Designing a minibinder for the bS18 alanine acetyltransferase

The target is the [ribosomal protein bS18]-alanine N-acetyltransferase of Gammaproteobacteria. Its site spans several strands, neighboring loops and a few helix residues.

Target sequence: MYSGELALKFLPMQAADIDVVIKNERRAYSHPWTEGIFRDCLASGNECWMLKVADRVVGHAILSMGAGESHLLNICVNPEFQGQGFGERLLVHIVERAGVNHCSCVFLEVRASNLTAYKLYERQGFTEIGIRKNYYPGHMGAEDALVLVKELILE

Starting binder, 70 residues: DEISFDEEGGKFTFDSDIDEKAIKKFADYLEENGFEVELIDRKDFILIKFYNKKGKKFQLYIPKNKYYLQ

Predicted structure:
């Protein structure tokens, strides 16, 4: 947990932010998104968010919405800031954005081996609904994706 | 292209390269077999929501874009 005295700010990502976002993305993932993908997301109707602490961009997330559904396409915390609850804060923000936009659920994929992320999603009310085999690239061959959903409208 | 469905567990297993036509054929199969089915086909995903006769909800969600992230 970071100290908690520093202000947290959620800010919409802009084109000028892409350099720092990509730097964080490349540090966090073996198969980072390209600059072009981030630019495409900004040009579309996606919600592209950054989390800042004391003027540092500590993470980012991309939410796609349509037809009353949503998909968390990307969530990333700068490795220097991992293990301090910022992933949870980003996820809670994204879920709130989906709710404000009247989406019925949030879908995501996660590597089967990423137990830390899986446990975070489970704590936040996501449940596993499927396995997409051989979805993720890996150094030892392809890895399965677990497909998770959080229901936002109880029936 | 094949979809394995465990109705008791409410989970799907499918290959990452599954054909969109196979997904839509599965939706048709579900309707023909008495499920109430809603098919949502969007630029970025295909989603089948369906309900058995007892009202239990199942969801098959297939993203169309392959972004390789955690």
């Amino acid at each position: 947990m970071y100290s908690g005295e520093l202000a947290l700010k959620f800010l919409p990502m802009q084109a000028a932010d892409i350099d720092v976002v990509i730097k964080n993305e490349r540090r966090a993932y073996s198969h980072p998104w390209t600059e072009g993908i981030f630019r495409d997301c900004l040009a579309s109707g996606n919600e592209c968010w950054m989390l800042k602490v004391a003027d540092r961009v500590v993470g980012h997330a991309i939410l796609s919405m349509g037809a009353g559904e949503s998909h968390l396409l990307n969530i990333c915390v700068n490795p220097e800031f991992q293990g301090q609850g910022f992933g949870e804060r980003l996820l809670v923000h994204i879920v709130e954005r989906a709710g404000v936009n009247h989406c019925s659920c949030v879908f995501l994929e996660v590597r089967a081996s990423n137990l830390t992320a899986y446990k975070l999603y489970e704590r936040q009310g996501f449940t596993e609904i499927g396995i997409r085999k051989n979805y993720y690239p890996g150094h030892m061959g392809a890895e399965d994706a677990l497909v998770l959903v959080k229901e936002l409208i109880l029936e | 292209d094949e979809i394995s469905f465990d109705e008791e567990g409410g989970k799907f297993t499918f290959d990452s390269d599954i054909d969109e036509k196979a997904i839509k054929k599965f939706a048709d199969y579900l309707e023909e077999n008495g499920f109430e089915v809603e098919l949502i086909d969007r630029k970025d995903f295909i989603l089948i929501k369906f309900y058995n006769k007892k009202g239990k909800k199942f969801q098959l969600y297939i993203p169309k874009n392959k972004y390789y992230l955690q």

Every structure and verdict here comes from computation, not from a binding experiment. Each step mutates the running best and is compared with it, and only favored mutations carry forward.

Step 1. Problem: How does L47E+I62E+K66M fare? Solution: The calculation strongly disfavors it and finds no reliable pose. Binder Leu47, in strand 4, had rested on target Glu69 and Phe107, so a glutamate there may repel Glu69. Binder Ile62 and Lys66 had little or no target contact.

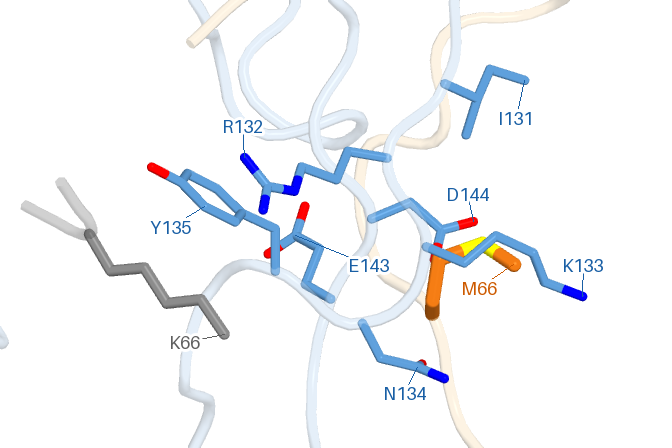
K66M, overlaid on the earlier pose near target Arg132 and Tyr135, with the old side chain gray, the new orange and target residues blue. These views use one predicted model apiece and draw its polar contacts as dashes; the text counts only contacts that most of the models share.

Step 2. Problem: What follows from F45M+Q59K+Y61F? Solution: It is favored and becomes the running best. In binder strand 5, Lys59 replaces a hydrogen bond to target Glu151 with salt bridges to Glu69 and Glu151, plausibly suiting this acidic patch. Binder Phe61 still packs against target His71 and Phe107 but loses the hydrogen bond, while Met45 leaves target Glu69.

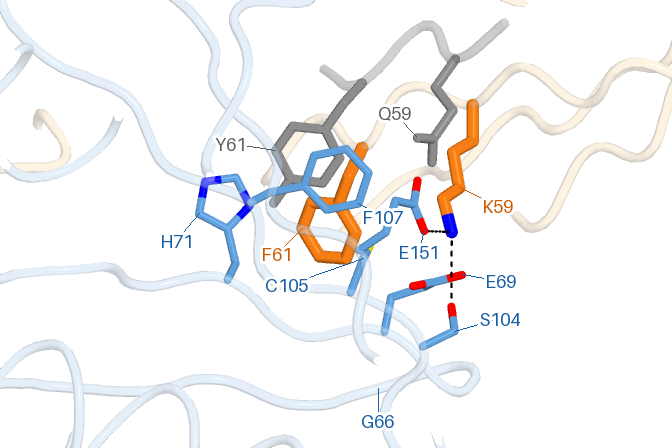
Q59K+Y61F beside target Glu69, His71, Phe107 and Glu151.

Step 3. Problem: What does G10Y+F12L do in strand 2? Solution: The pair is heavily disfavored. Binder Leu12 keeps the backbone hydrogen bonds to target Ile129 and Ile131, and Tyr10, like the glycine, only grazes Ile129. The contacts do not explain the drop.

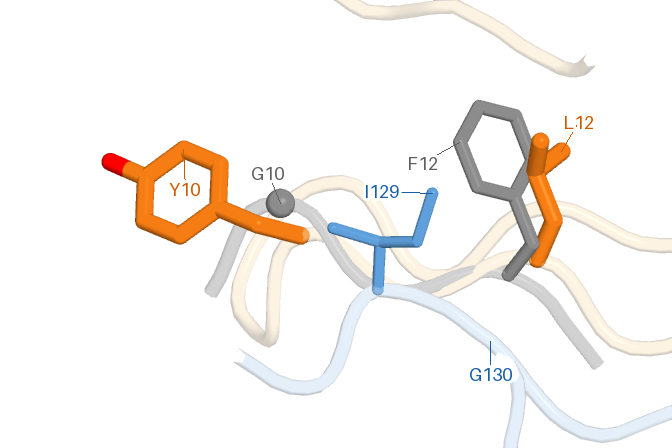
G10Y+F12L near target Ile129 and Gly130.

Step 4. Problem: How is F61Q+Y67F+Y68V judged? Solution: It is strongly disfavored, with no dependable pose. Binder Phe61 had covered target His71 and Phe107, and in the tail Tyr67 met target Trp33 and Ile37 while Tyr68 met Tyr135. Removing two rings may cost too much packing.

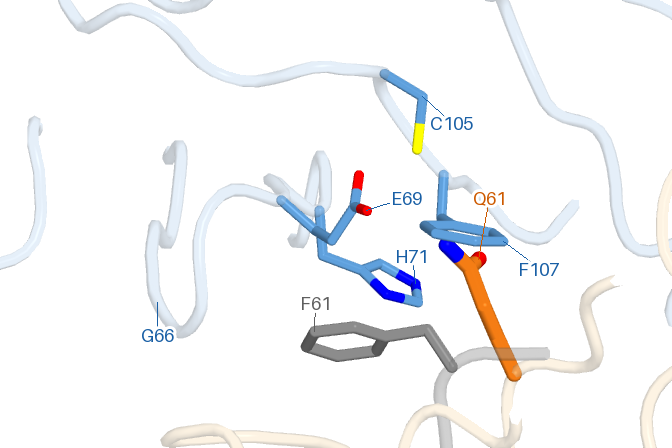
F61Q, overlaid on the earlier pose near target His71 and Phe107.

Step 5. Problem: What about F12L+Y67F? Solution: The calculation disfavors it. Binder Leu12 preserves the strand pairing, while Phe67 keeps target Ile37 but loses Trp33. That loss may matter, though neither mutation is tested alone.

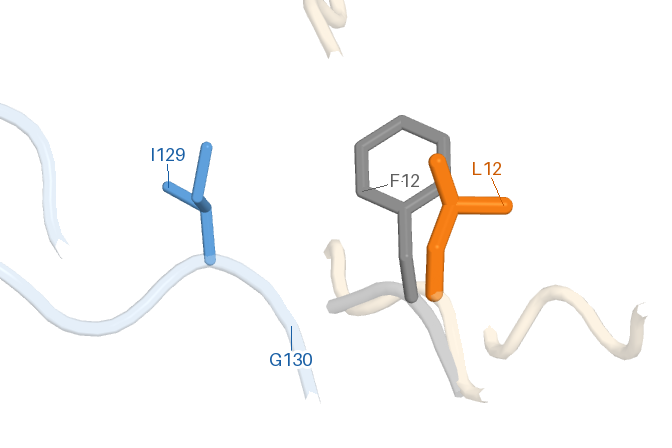
F12L near target Ile129 and Gly130.

Step 6. Problem: Where does F14W+Q70M lead? Solution: The result is disfavored. Binder Trp14, in strand 2, adds packing on target Ile131 and Val147. At the binder's tip, Met70 reaches target Asn74 and Arg111 but gives up glutamine's Trp33 contact and hydrogen bond to Glu25, suggesting a preference for a polar side chain.

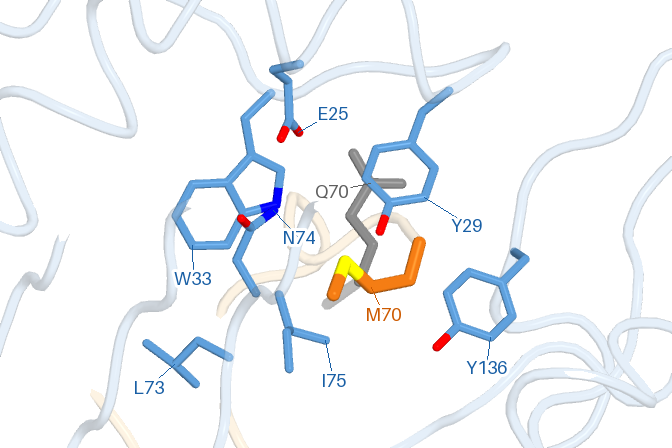
Q70M among target Glu25, Tyr29, Trp33 and Asn74.

Step 7. Problem: How does K11F+L60E+Y67I compare? Solution: It is sharply disfavored, and its placement is uncertain. The mutations remove binder Lys11's salt bridge to target Glu128 and the Tyr67 ring that lay on target Trp33 and Ile37. Binder Leu60 had no stable target contact, so a charge there might instead disturb the fold.

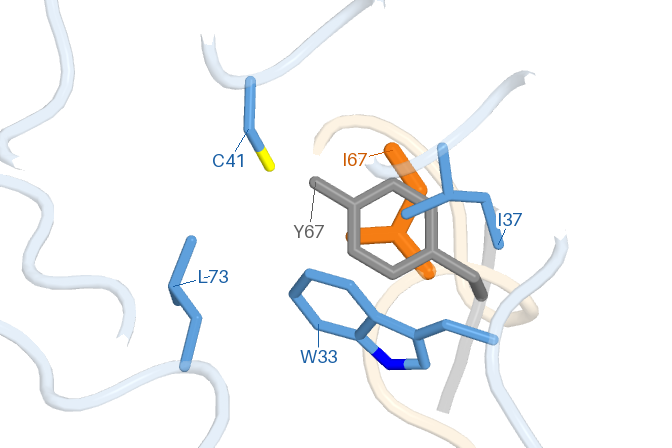
Y67I near target Trp33 and Ile37.

Step 8. Problem: What comes of K59L+F61Y in strand 5? Solution: This pair is disfavored. Binder Tyr61 regains its hydrogen bond to target His71, but Leu59, despite packing on target Phe107 and Val149, cannot form lysine's salt bridges. Positive charge probably suits position 59 better.

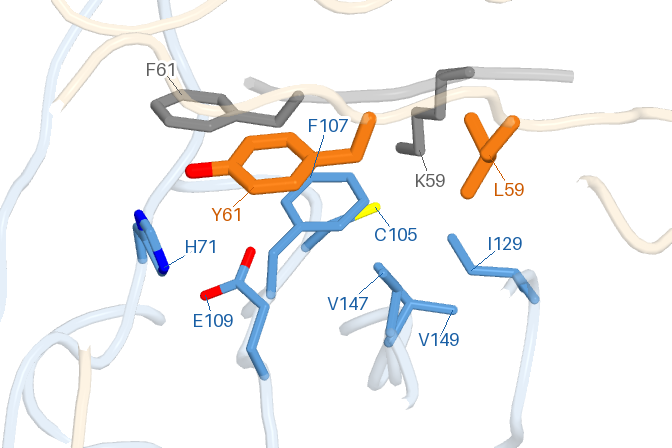
K59L+F61Y beside target His71, Phe107 and Val149.

Step 9. Problem: What is the effect of R42K+Y68V? Solution: The calculation disfavors the pair. Binder Lys42 adds a hydrogen bond to the target's Ala67 backbone. Binder Val68 trades target Tyr135 for Tyr136, Pro137 and a hydrogen bond to Trp33, while Lys59 slips off target Phe107. These mixed changes leave the cause unclear.

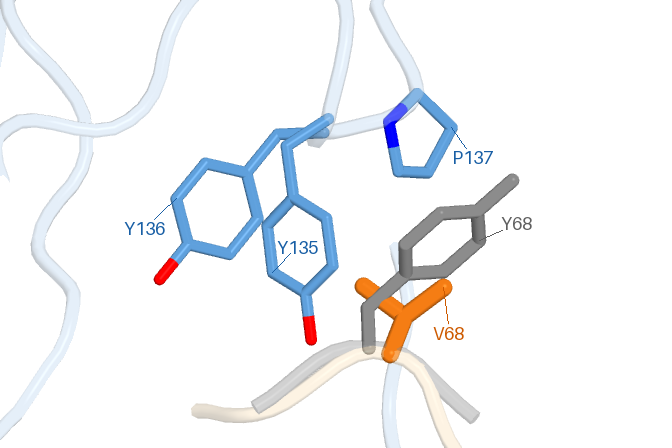
Y68V near target Tyr135, Tyr136 and Pro137.

Step 10. Problem: How does F14M+L69K+Q70H perform? Solution: The calculation is indifferent, so the running best stays. Binder Met14 keeps phenylalanine's contacts, and Lys69 leans on target Tyr135. Binder His70 retains the hydrogen bond to target Glu25 and packing on Tyr29 and Trp33, apparently standing in for glutamine.

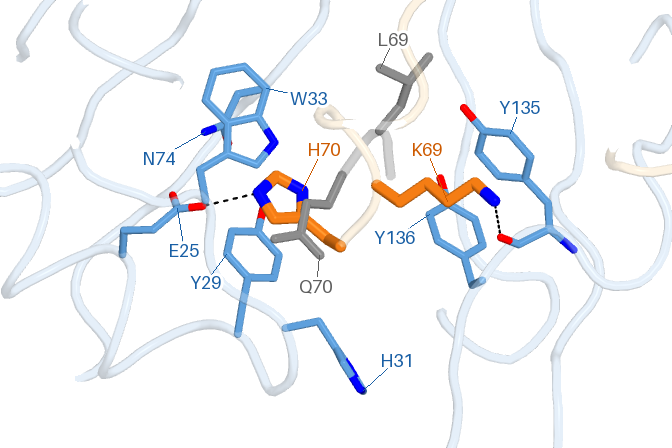
L69K+Q70H near target Glu25, Tyr29 and Tyr135, with the old binder overlaid on the new pose.

Step 11. Problem: What happens with S16P+F61R+L69V? Solution: The trio is favored and carried forward. Where leucine made only glancing contact, binder Val69 packs against target Leu73 and Glu109 and hydrogen-bonds through its backbone to Tyr135 and Tyr136. The smaller side chain may seat the tail better. Binder Pro16 trades some hydrogen bonds for packing on target Asn134, and Arg61 keeps target Phe107 but leaves His71. No mutation can claim sole credit.

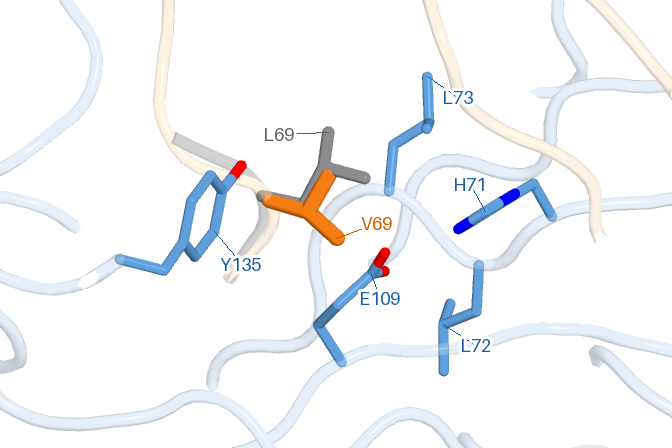
L69V beside target Leu73, Glu109 and Tyr135.

Step 12. Problem: How is I3L+V69P received? Solution: It is strongly disfavored, and no pose is trustworthy. Binder Ile3 had no lasting target contact. Proline at binder position 69 lacks an amide hydrogen and constrains the backbone, which could upset the bonds to target Tyr135 and Tyr136.

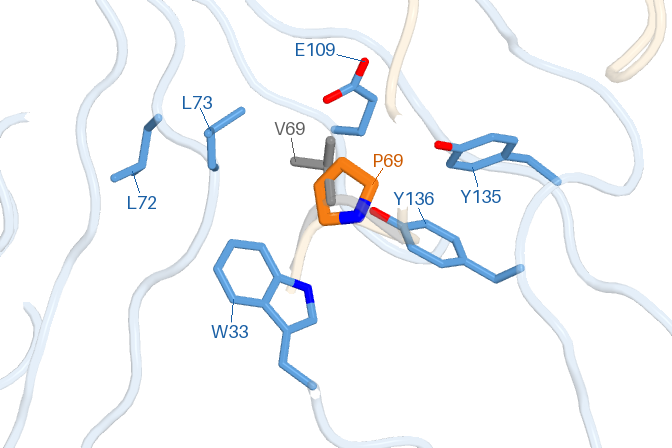
V69P near target Leu73, Tyr135 and Tyr136.

Step 13. Problem: What does F12W+R42W+L47I bring? Solution: The calculation heavily disfavors it and cannot place it confidently. Binder Phe12 had paired with target Ile129 and Ile131, Arg42 lay on target Ala67, and Leu47 on target Glu69. Two bulky tryptophans may crowd the sheet.

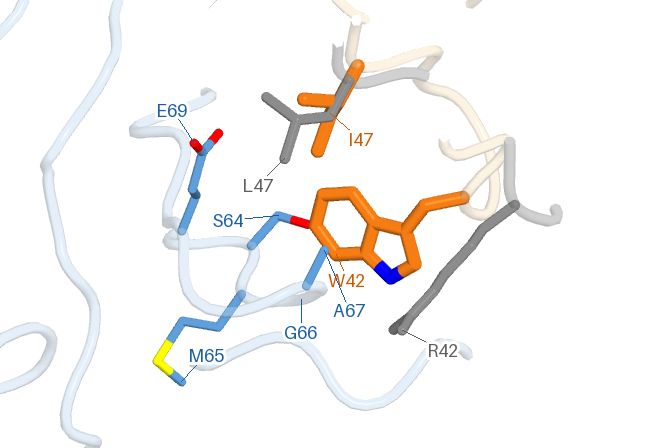
R42W+L47I near target Ala67 and Glu69.

Step 14. Problem: Where does D15P+I40D+I62W stand? Solution: It is disfavored. Binder Pro15, just past strand 2, forfeits aspartate's salt bridge to target Lys133, and Asp40 loses most of isoleucine's contact with target Ala67. Binder Trp62 still only brushes target Arg132. New packing by binder Phe12 apparently does not compensate.

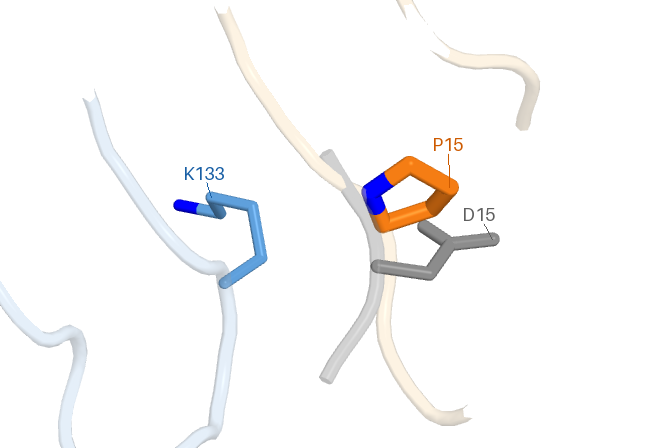
D15P beside target Lys133.

Step 15. Problem: What results from D15S+Y68E? Solution: The pair is strongly disfavored, with no credible pose. Binder Ser15 cannot salt-bridge to target Lys133, and Glu68 puts a charge where a ring lay on target Tyr135, Tyr136 and Pro137. Either could be responsible.

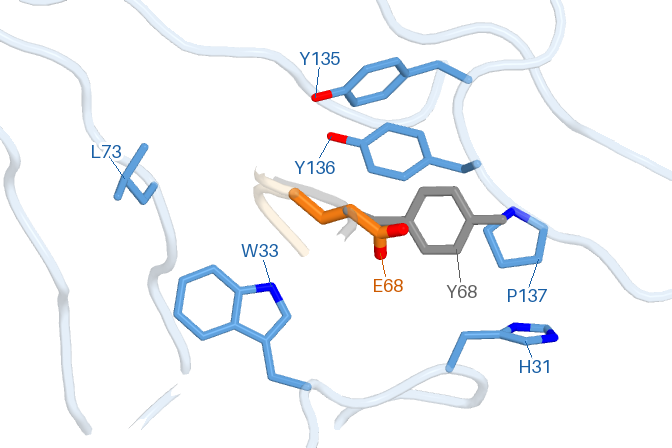
Y68E near target Trp33, Tyr135, Tyr136 and Pro137.

Step 16. Problem: How does L47F+K49V fare in strand 4? Solution: The calculation disfavors it. Binder Phe47 shifts from target Glu69 to Ala67, and Val49 loses lysine's salt bridge to Glu69. Binder Arg61 takes up that bridge, but Pro16 loses contacts with target Arg132 and Tyr135, so the cost may be spread out.

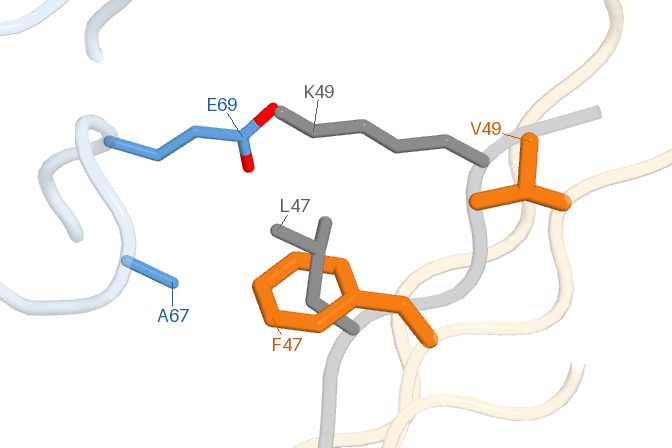
L47F+K49V near target Ala67 and Glu69.

Step 17. Problem: What follows from M45F+K49R in the same strand? Solution: It is favored and becomes the running best. Binder Phe45 extends methionine's packing from target Ala67 to Gly66. Binder Arg49 keeps the salt bridge to target Glu69 and also hydrogen-bonds to the Ala67 backbone, as its broad guanidinium group allows. Binder Arg61 now bridges to Glu69 in place of Lys59.

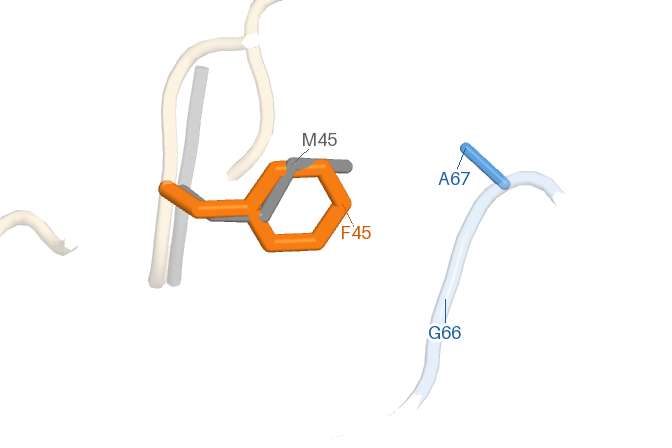
M45F against target Gly66 and Ala67.

Step 18. Problem: How is L47R+R61W+Q70E judged? Solution: It is sharply disfavored. Binder Arg47 gains a salt bridge to target Glu69, but Trp61 loses one, along with contacts to target Gly66 and His71. Binder Glu70 turns toward target Ser30 and Arg111, abandoning Glu25 and backbone bonds to Leu73 and Ile75, perhaps because like charges repel.

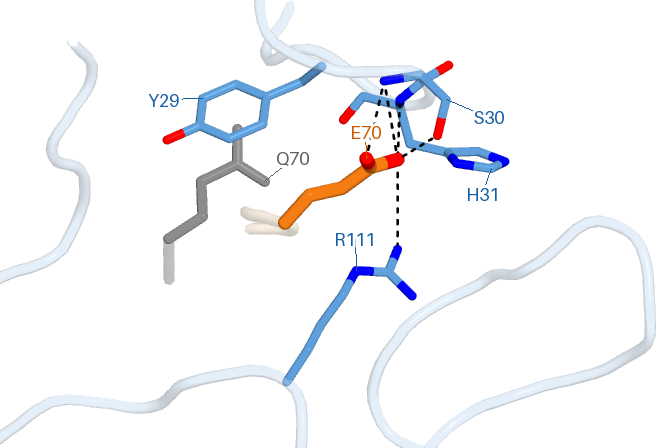
Q70E near target Tyr29, Ser30 and Arg111, with the old binder overlaid on the new pose.

Step 19. Problem: What does R49K+Y68E do? Solution: The calculation strongly disfavors it. Binder Lys49 loses arginine's hold on target Ala67 and Glu69. Binder Glu68 keeps the backbone bond to target Trp33 but sheds packing on His31, Tyr135, Tyr136 and Pro137, a ring-lined surface that probably suits tyrosine better.

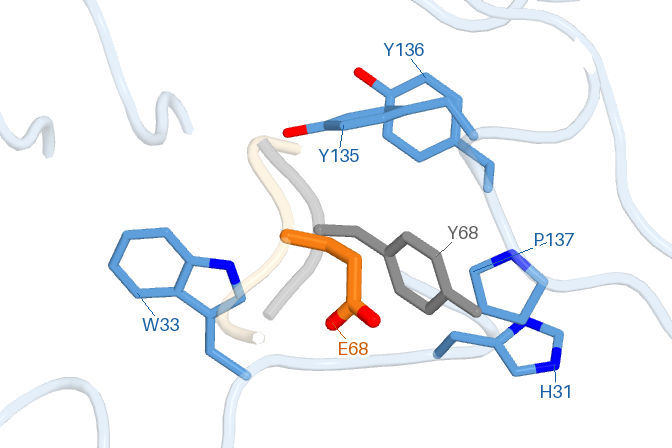
Y68E near target His31, Tyr135, Tyr136 and Pro137.

The overall best is the design from step 17, which differs from the start by S16P+K49R+Q59K+Y61R+L69V, with Phe45 restored. It is strongly favored over the start, and its predicted interface is confident.

Final sequence: DEISFDEEGGKFTFDPDIDEKAIKKFADYLEENGFEVELIDRKDFILIRFYNKKGKKFKLRIPKNKYYVQ

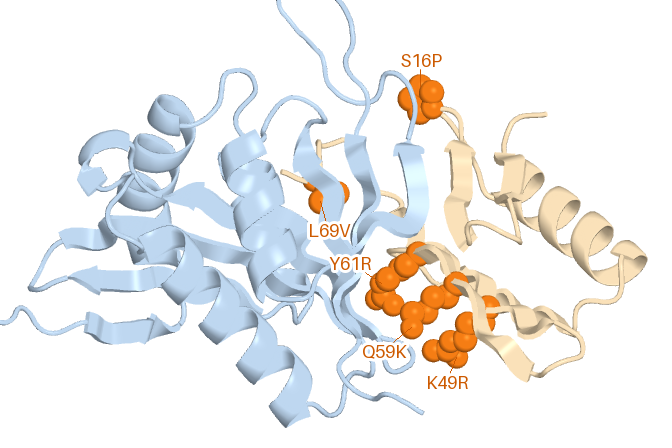
The whole final complex, with the target pale blue, the binder pale orange and side chains that differ from the start as orange spheres.

Because mutations came in groups, the preferences of single positions are inferred. The predictions favor a binder strand that pairs through Phe12 and Phe14 with target Ile129, Ile131 and Lys133, followed by an acidic residue at 15 for Lys133 and proline at 16 against target Tyr135. Across the binder's sheet, they favor nonpolar residues at 40, 45 and 47 over target Gly66, Ala67 and Glu69, arginines at 49 and 61 for Glu69, and lysine at 59 for target Glu151.

In the binder's tail, the predictions favor tyrosines at 67 and 68 against target Trp33, Ile37 and the Tyr135 to Pro137 loop, a compact valine at 69, and a neutral hydrogen-bonding residue at 70 for target Glu25. They weigh against glutamate at binder positions 47, 68 or 70, proline at 15 or 69, replacing Phe12 or Tyr67, and giving up positive charge at 49 or 59.